# Mutating a minibinder against Collectin-11

Target, Collectin-11 from Plakobranchus ocellatus: MHLTFMSVLLIWLLRGVLGAPSNKDWPSYWASKLFPKTNSIYFMSKKKSLFSLHRMNKLCKAIGGYLVELDSREEQKFVTGFMRAHDKYIAFTGGNDVMQEGTFVYYNSKTPMPALKWRPSNPDNWNNDEDCVQIWWNGLNDIGCSRRSKYICEISL

Starting design, a 70-residue helical minibinder: MTAIEAFLKLSEEEQEYIRGNGFGEDAIDPFIEMVMKYTNLSEEEAENHFLELMRLYLKEYYPDFYKLIQ

Backbone model:
Amino acid sequence: MHLTFMSVLLIWLLRGVLGAPSNKDWPSYWASKLFPKTNSIYFMSKKKSLFSLHRMNKLCKAIGGYLVELDSREEQKFVTGFMRAHDKYIAFTGGNDVMQEGTFVYYNSKTPMPALKWRPSNPDNWNNDEDCVQIWWNGLNDIGCSRRSKYICEISL
Amino acid sequence: MTAIEAFLKLSEEEQEYIRGNGFGEDAIDPFIEMVMKYTNLSEEEAENHFLELMRLYLKEYYPDFYKLIQ
Repeated sequence: MHLTFMSVLLIWLLRGVLGAPSNKDWPSYWASKLFPKTNSIYFMSKKKSLFSLHRMNKLCKAIGGYLVELDSREEQKFVTGFMRAHDKYIAFTGGNDVMQEGTFVYYNSKTPMPALKWRPSNPDNWNNDEDCVQIWWNGLNDIGCSRRSKYICEISL
Repeated sequence: MTAIEAFLKLSEEEQEYIRGNGFGEDAIDPFIEMVMKYTNLSEEEAENHFLELMRLYLKEYYPDFYKLIQ
């Protein structure tokens, strides 16, 4: 009885803060189907945003994931197909060479990016500020991290 | 100071703005700016509080999804 009363009160207080729920879609992301080989679900941001790698990864972490880590060409093809199913073609991954030019790692795991399919003449390993990796149509592209874009979170189940 | 305490420092109009956004990512920078007017929280502390509110929103209204990602 005492625990039930406190639980009801806490629920009322919380719902007063949070307000009414929105639509059935979680408001910020499109969600993929499960990819069996990684046991992951992928979330693509609905809006283009000007976020740092740090903020993008924190947002992914807030929903239980991390900026997508493509570990095989098969996973790359699945995530690309998910984007195309929503008529989207460009989004950031966790891939970057921020710490060392030409050395691509994933932001969350700090592990090296494997051999994947890049856009022709990419990565463009010149000494500019192209530090971040996007899925760009049917391949990867290295580009400045300070670009308005969508991003992909991965949630391992 | 908890994320809920920080949120309650906002004016009613500001609270309605954040609630109207469903605690979505578009409300992050507005929340930071609003809460820093009433508190001594850093930008990073304010951001972390917003992300906690976002997680509470998910837990309350999307419990099946929230259980899946636990």

The starting design touches the target's N-terminal segment from Leu14 to Asn23, a loop carrying Trp26, and a helix presenting Arg55, Lys58, Leu59, Ala62 and Ile63. Target Phe43, Lys47, Phe51, Tyr151 and Ile155 complete the site.

Nothing here is measured: the structures are computed, and each mutation's effect is inferred from how a structure prediction model rates the interface. Every step mutates the binder and is compared with the reference, the best design up to that point.

## Helix 3 and its neighbours

Step 1, Asp29→Glu, is predicted to leave binding about the same. Both acids form a salt bridge with target Arg55, so this contact appears to tolerate either length of side chain. The starting design remains the reference.

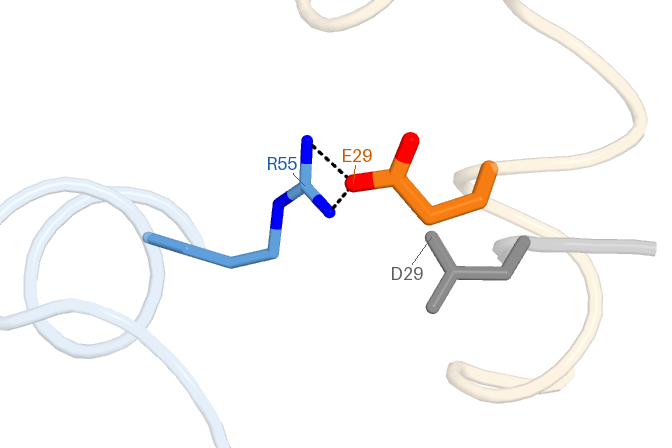
Asp29→Glu beside target Arg55, with the old side chain gray, the new one orange and target residues blue. Dashes in these pictures mark polar contacts in a single prediction; the text goes by what most predictions agree on, which may be fewer bonds.

Step 2, Glu25→Asp, is predicted to boost binding greatly. The shorter acid keeps the hydrogen bond to target Tyr151 and the packing on Leu59, while its backbone gains a hydrogen bond to target Ser28. It gives up target Phe51, which binder Ile28 picks up, and binder Phe65 now reaches target Trp26. The shorter side chain may let helix 3 seat more closely. This variant becomes the reference.

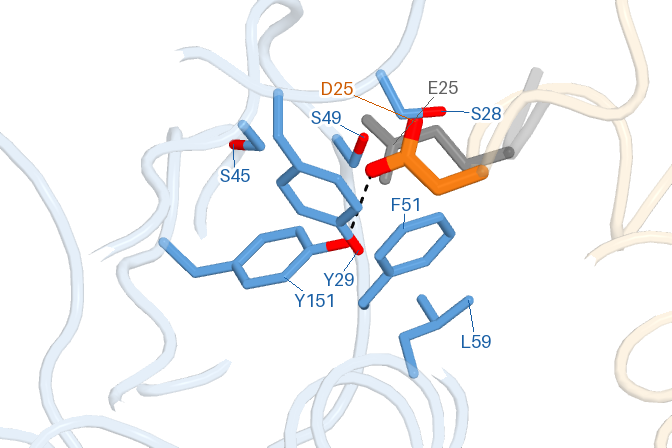
Glu25→Asp among target Ser28, Phe51, Leu59 and Tyr151.

Step 3, Asp29→Leu + Leu58→Asn, scores above the reference and replaces it. Leu29 trades the salt bridge for packing on target Phe51 and Arg55, and binder Glu43 now pairs with that arginine. In helix 4, Asn58 still lies against target Trp26 and adds a hydrogen bond to it, which leucine's side chain cannot make. Either mutation could account for the gain.

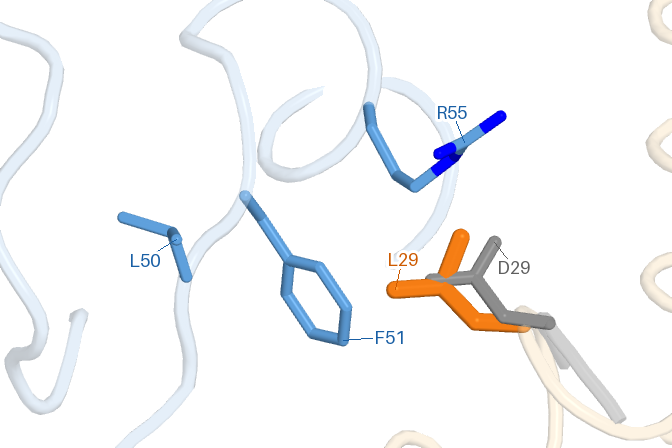
Asp29→Leu next to target Leu50, Phe51 and Arg55.

## The face toward the target's N-terminal region

Step 4, Leu8→Val, makes no appreciable difference to predicted binding. Leu8, in helix 1, rests on target Val17, whereas the shorter valine only grazes it. That hydrophobic contact seems to contribute little, and Leu8 stays.

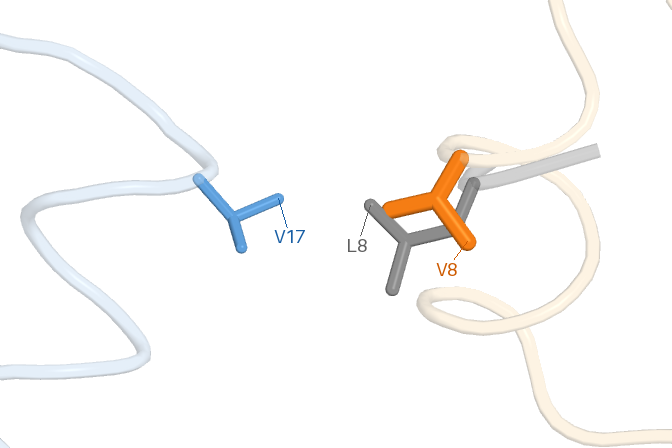
Leu8→Val opposite target Val17.

With step 5, Gly22→Ser + Tyr61→Arg, the design is more likely to bind, by the model. Ser22, in a loop, packs on target Pro27, which glycine hardly reached. Tyr61, in helix 4, lay along target Gly19, Ala20 and Pro21 and hydrogen-bonded to the Gly19 backbone; arginine merely brushes Pro21.

The binder shifts, and its residues 7, 8 and 19 release target Val17. Binder Met54 meets target Ala62, and binder Tyr66 gains target Trp26 and the Ile63 backbone. Letting go of the N-terminal segment may allow a better fit elsewhere. Both mutations are carried forward.

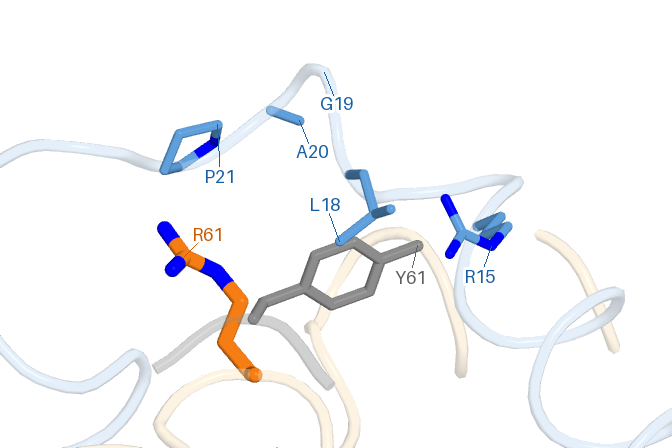
Tyr61→Arg alongside target Gly19, Ala20 and Pro21.

## Helices 2 to 4 and the target's charged helix

Step 6, Leu29→Glu + Tyr38→Arg + Glu60→Lys, is predicted to strengthen binding. Glu29 restores a salt bridge with target Arg55, and binder Asp25 takes over the contact with target Phe51. Position 38 has no steady partner before or after, and Lys60, replacing a glutamate that had none, only skims target Leu14. The salt bridge is the most visible explanation, but its share cannot be separated from the others. All three enter the reference.

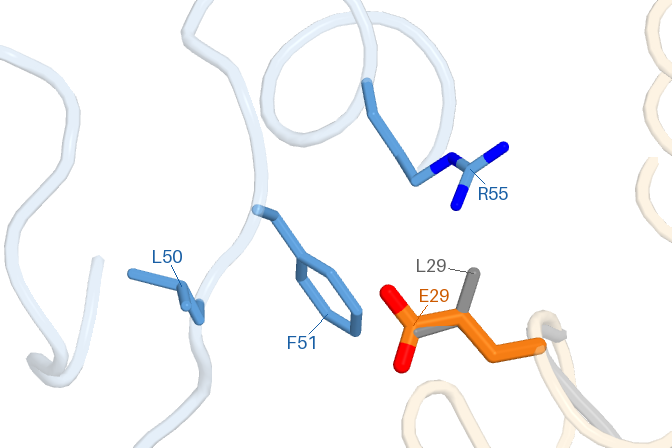
Leu29→Glu near target Phe51 and Arg55.

Step 7, Arg19→Phe + Leu51→Trp, scores far below the reference, and the model cannot place the binder reliably. Arg19, in helix 2, had no lasting target contact. Leu51, in helix 4, fitted against target Lys58, Leu59 and Ala62, where a bulky indole may lack room. Without a trustworthy structure this is only a guess, and neither mutation is kept.

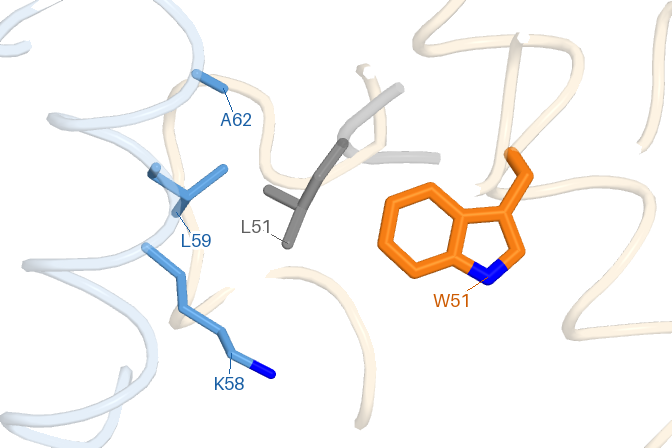
Leu51→Trp by target Lys58, Leu59 and Ala62, with the variant laid onto the earlier pose.

## The end of helix 4 and other points across the interface

Step 8, Ser22→Gly + Arg61→Tyr + Tyr62→Phe, is predicted to diminish binding sharply. Gly22 all but loses target Pro27, and Tyr61 returns to target Gly19 through Pro21. Phe62 spreads over target Pro21 and Lys24 through Pro27, but lacks the hydroxyl for Tyr62's hydrogen bond to the backbone of target Asp25. The binder moves back onto target Val17, and binder Tyr66 leaves target Trp26. The added packing apparently does not repay the losses, and the reference stands.

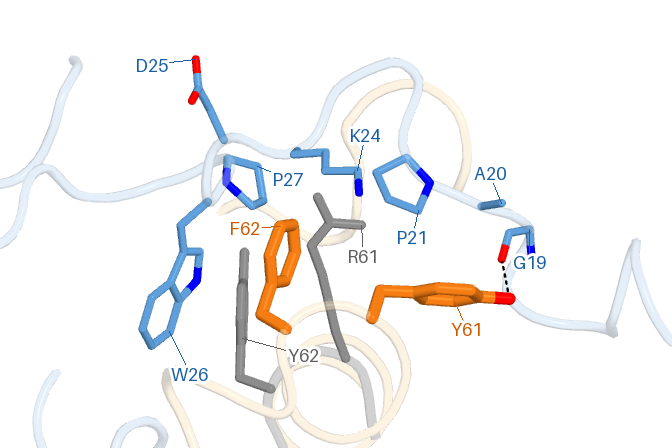
Tyr62→Phe and Arg61→Tyr against target Gly19 to Pro21 and Lys24 to Pro27.

Step 9, Asp25→Glu + Lys60→Leu, leaves the design less likely to bind, by the model. Glu25 reaches target Ser45 and the Lys46 backbone, but drops the hydrogen bonds to Ser28 and Tyr151. Leu60 settles on target Leu14 and Arg15, and the pose shifts, breaking the salt bridge from binder Glu43 to target Arg55. The result agrees with step 2's preference for aspartate, although Leu60 may contribute. Both are discarded.

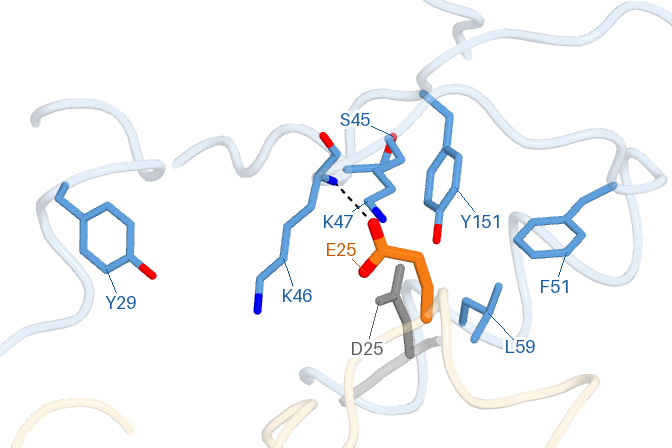
Asp25→Glu among target Ser45, Lys46, Phe51, Leu59 and Tyr151.

Step 10, Lys60→Glu + Arg61→Tyr, is predicted to weaken binding considerably. Glu60 forms a salt bridge with target Arg15, and Tyr61 lies on Arg15 and Gly19 through Pro21. These contacts look favorable locally, but the binder moves: its Asp25 loses a hydrogen bond to target Ser28 and the packing on Phe51, and its Met54 leaves target Ala62. The reference is unchanged.

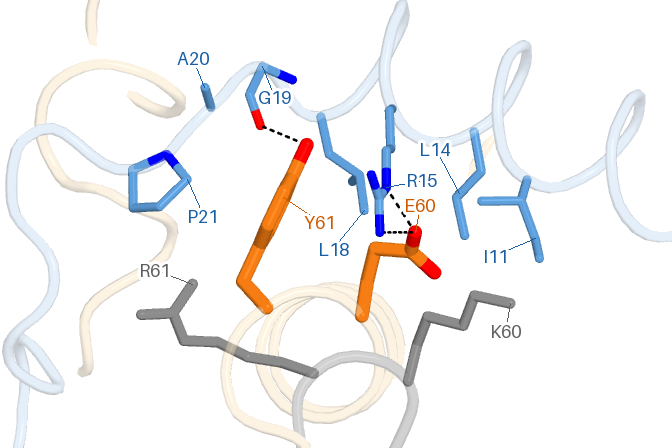
Arg61→Tyr and Lys60→Glu facing target Arg15, Gly19, Ala20 and Pro21.

Step 11, Ile4→His + Leu51→Phe, scores well below the reference and is dropped. No dependable pose emerges. Ile4, in helix 1, had no regular contact with the target, while position 51 again receives a ring where leucine met target Lys58, Leu59 and Ala62. Together with step 7 this suggests crowding, though neither step changes Leu51 alone.

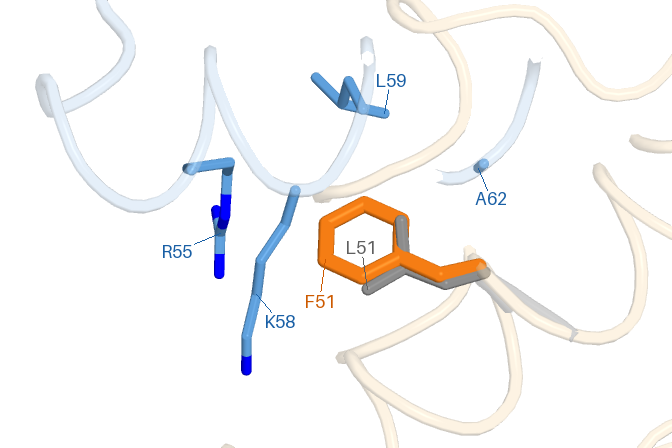
Leu51→Phe by target Arg55, Lys58, Leu59 and Ala62, with the variant laid onto the earlier pose.

Step 12, Arg61→Tyr alone, makes the design much less likely to bind, by the model. Arginine only brushed target Asn23 and Asp25, whereas tyrosine packs on Gly19 through Pro21 and bonds to the Gly19 backbone. The binder shifts toward target Val17 and Leu18, with the same losses at binder Asp25 and Met54 as in step 10.

This mutation could by itself explain steps 8 and 10. The ring seems to hold the binder in a less favorable pose, so arginine's merit may lie in not gripping this segment. Arg61 stays.

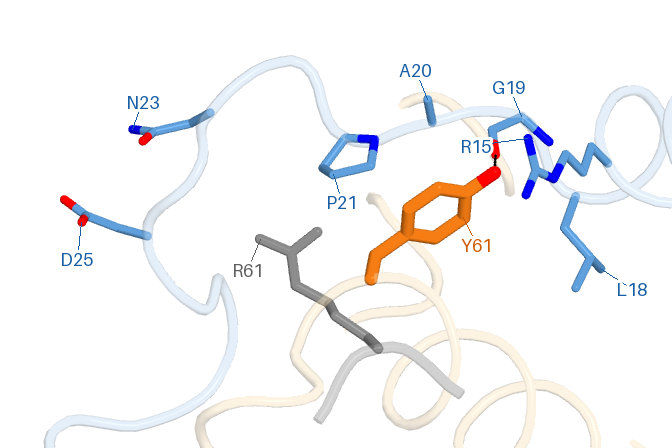
Arg61→Tyr near target Gly19, Ala20, Pro21, Asn23 and Asp25.

Step 13, Phe7→Val + Asp25→Val + Phe65→Leu, is predicted to diminish binding severely. Val25 still packs on target Phe51 and Leu59 but loses the hydrogen bonds to Ser28 and Tyr151. In helix 5, Leu65 retains only target Phe43 from a patch that also included Trp26, Ile155 and Leu157. In the shifted pose, Val7 touches target Trp12, where Phe7 had no stable partner, and binder Arg19 comes close to the like-charged target Arg15. Any of these could hurt, and none of the mutations is retained.

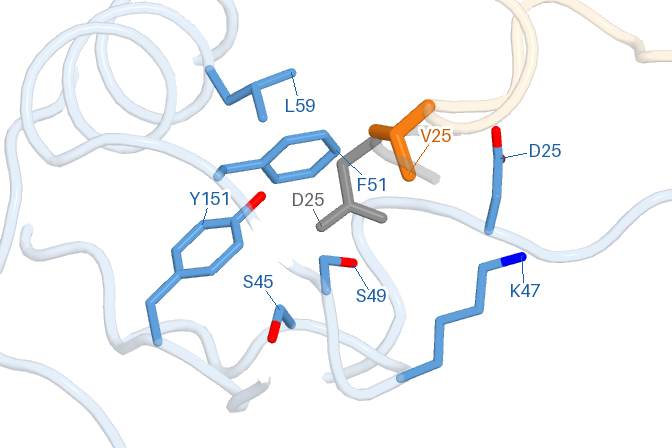
Binder Asp25→Val near target Phe51, Leu59 and Tyr151.

Step 14, Ser22→Val + Glu47→Trp + Tyr62→Glu, scores far below the reference, with no reliable placement of the binder. The mutations remove Glu47's salt bridges to target Arg55 and Lys58, and Tyr62's ring from target Trp26. They also put a branched side chain where Ser22 met target Pro27. The cause cannot be assigned to one of them, and the reference holds.

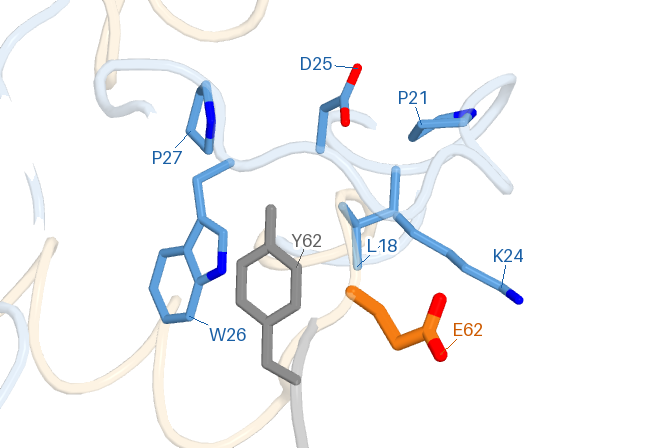
Tyr62→Glu near target Asp25, Trp26 and Pro27, with the variant laid onto the earlier pose.

Step 15, Arg55→Lys + Arg61→Tyr + Tyr62→Phe, is predicted to weaken binding greatly. Binder Lys55 packs on target Ala62, which the arginine scarcely touched. Tyr61 and Phe62 repeat their contacts from step 8, and the shifted binder again loses the packing of Met54 on target Ala62 and of Tyr66 on target Trp26. Since Tyr61 alone causes a large drop, little can be inferred about the other two. The variant is set aside.

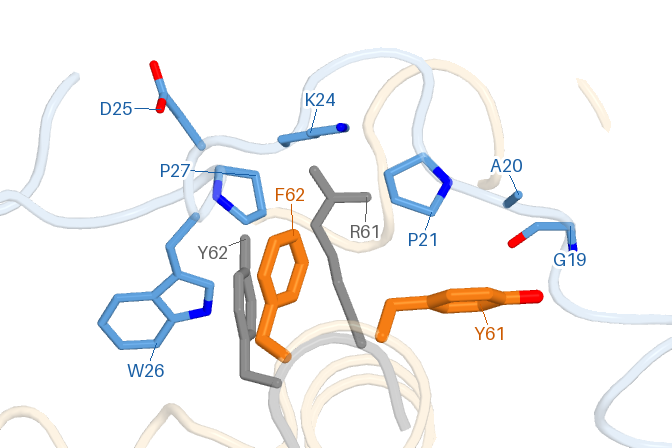
Tyr62→Phe and Arg61→Tyr by target Gly19 to Pro21 and Lys24 to Pro27, with the old binder laid onto the new pose.

## Helix 5 and the surface around target Trp26

Step 16, Phe65→Met, is predicted to diminish binding substantially. Phenylalanine spans target Trp26, Phe43, Ile155 and Leu157, while methionine keeps only Trp26. Farther away, binder Asp25 loses a hydrogen bond to target Ser28 and its contact with Phe51, though it gains Tyr29. As with leucine in step 13, a non-aromatic side chain seems unable to cover this broad hydrophobic patch. Phe65 is retained.

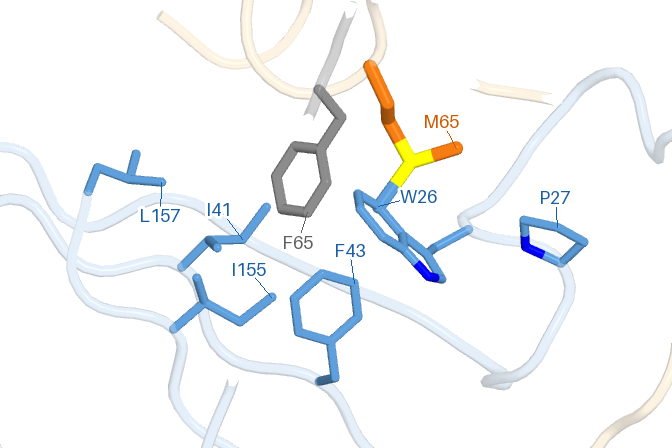
Phe65→Met among target Trp26, Phe43, Ile155 and Leu157.

After step 17, Tyr66→Lys, the design is far less likely to bind, by the model, and its pose is uncertain. Tyr66 packed on target Trp26 and Ile63 and hydrogen-bonded to the Ile63 backbone. A flexible, charged lysine probably cannot replace a ring that combines packing with a well-placed hydroxyl. Tyr66 stays.

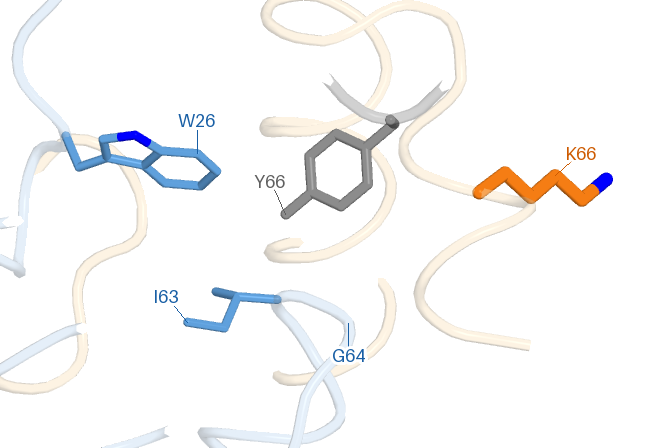
Tyr66→Lys beside target Trp26, Ile63 and Gly64, with the variant laid onto the earlier pose.

## The final complex

The best design is the reference from step 6, carrying Gly22→Ser + Glu25→Asp + Asp29→Glu + Tyr38→Arg + Leu58→Asn + Glu60→Lys + Tyr61→Arg. It scores far above the starting design, and its interface is predicted with confidence.

Final design: MTAIEAFLKLSEEEQEYIRGNSFGDDAIEPFIEMVMKRTNLSEEEAENHFLELMRLYNKKRYPDFYKLIQ

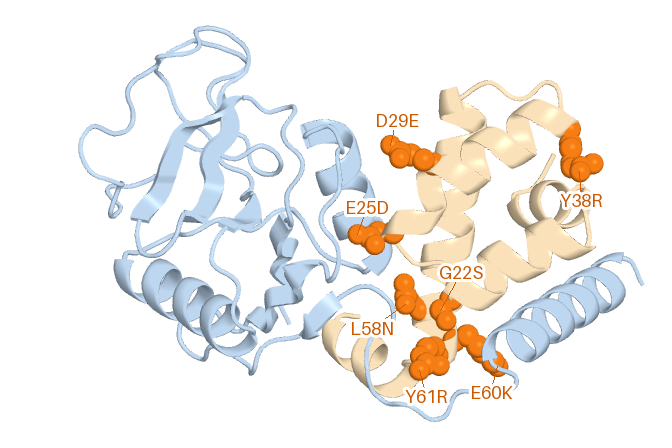
The final complex, with the target pale blue, the binder pale orange and side chains that differ from the start as orange spheres.

## What this target wants from a binder

The predictions favor aromatic side chains around target Trp26. Binder Phe65 covers the patch extending to target Phe43, Ile155 and Leu157, and binder Tyr66 bridges to target Ile63; replacing either alone is predicted to be very costly. Binder Asn58 and Tyr62 also meet the tryptophan, though neither is tested in isolation.

At binder position 25, the model prefers a short acid that hydrogen-bonds to target Ser28 and Tyr151. The target's basic residues are met by acids: binder Glu29, Glu43 and Glu47 at Arg55, Glu47 also at Lys58, and Asp26 at Lys47. Binder Ile28, Leu51 and Met54 supply aliphatic packing around target Leu59.

The predictions argue against tyrosine at binder position 61, a longer acid at 25 and, more tentatively, rings at 51 or valine at 25. Extra contacts with the target's N-terminal segment are not worth seeking when they move the binder away from its fit around Trp26, Ser28 and Ala62.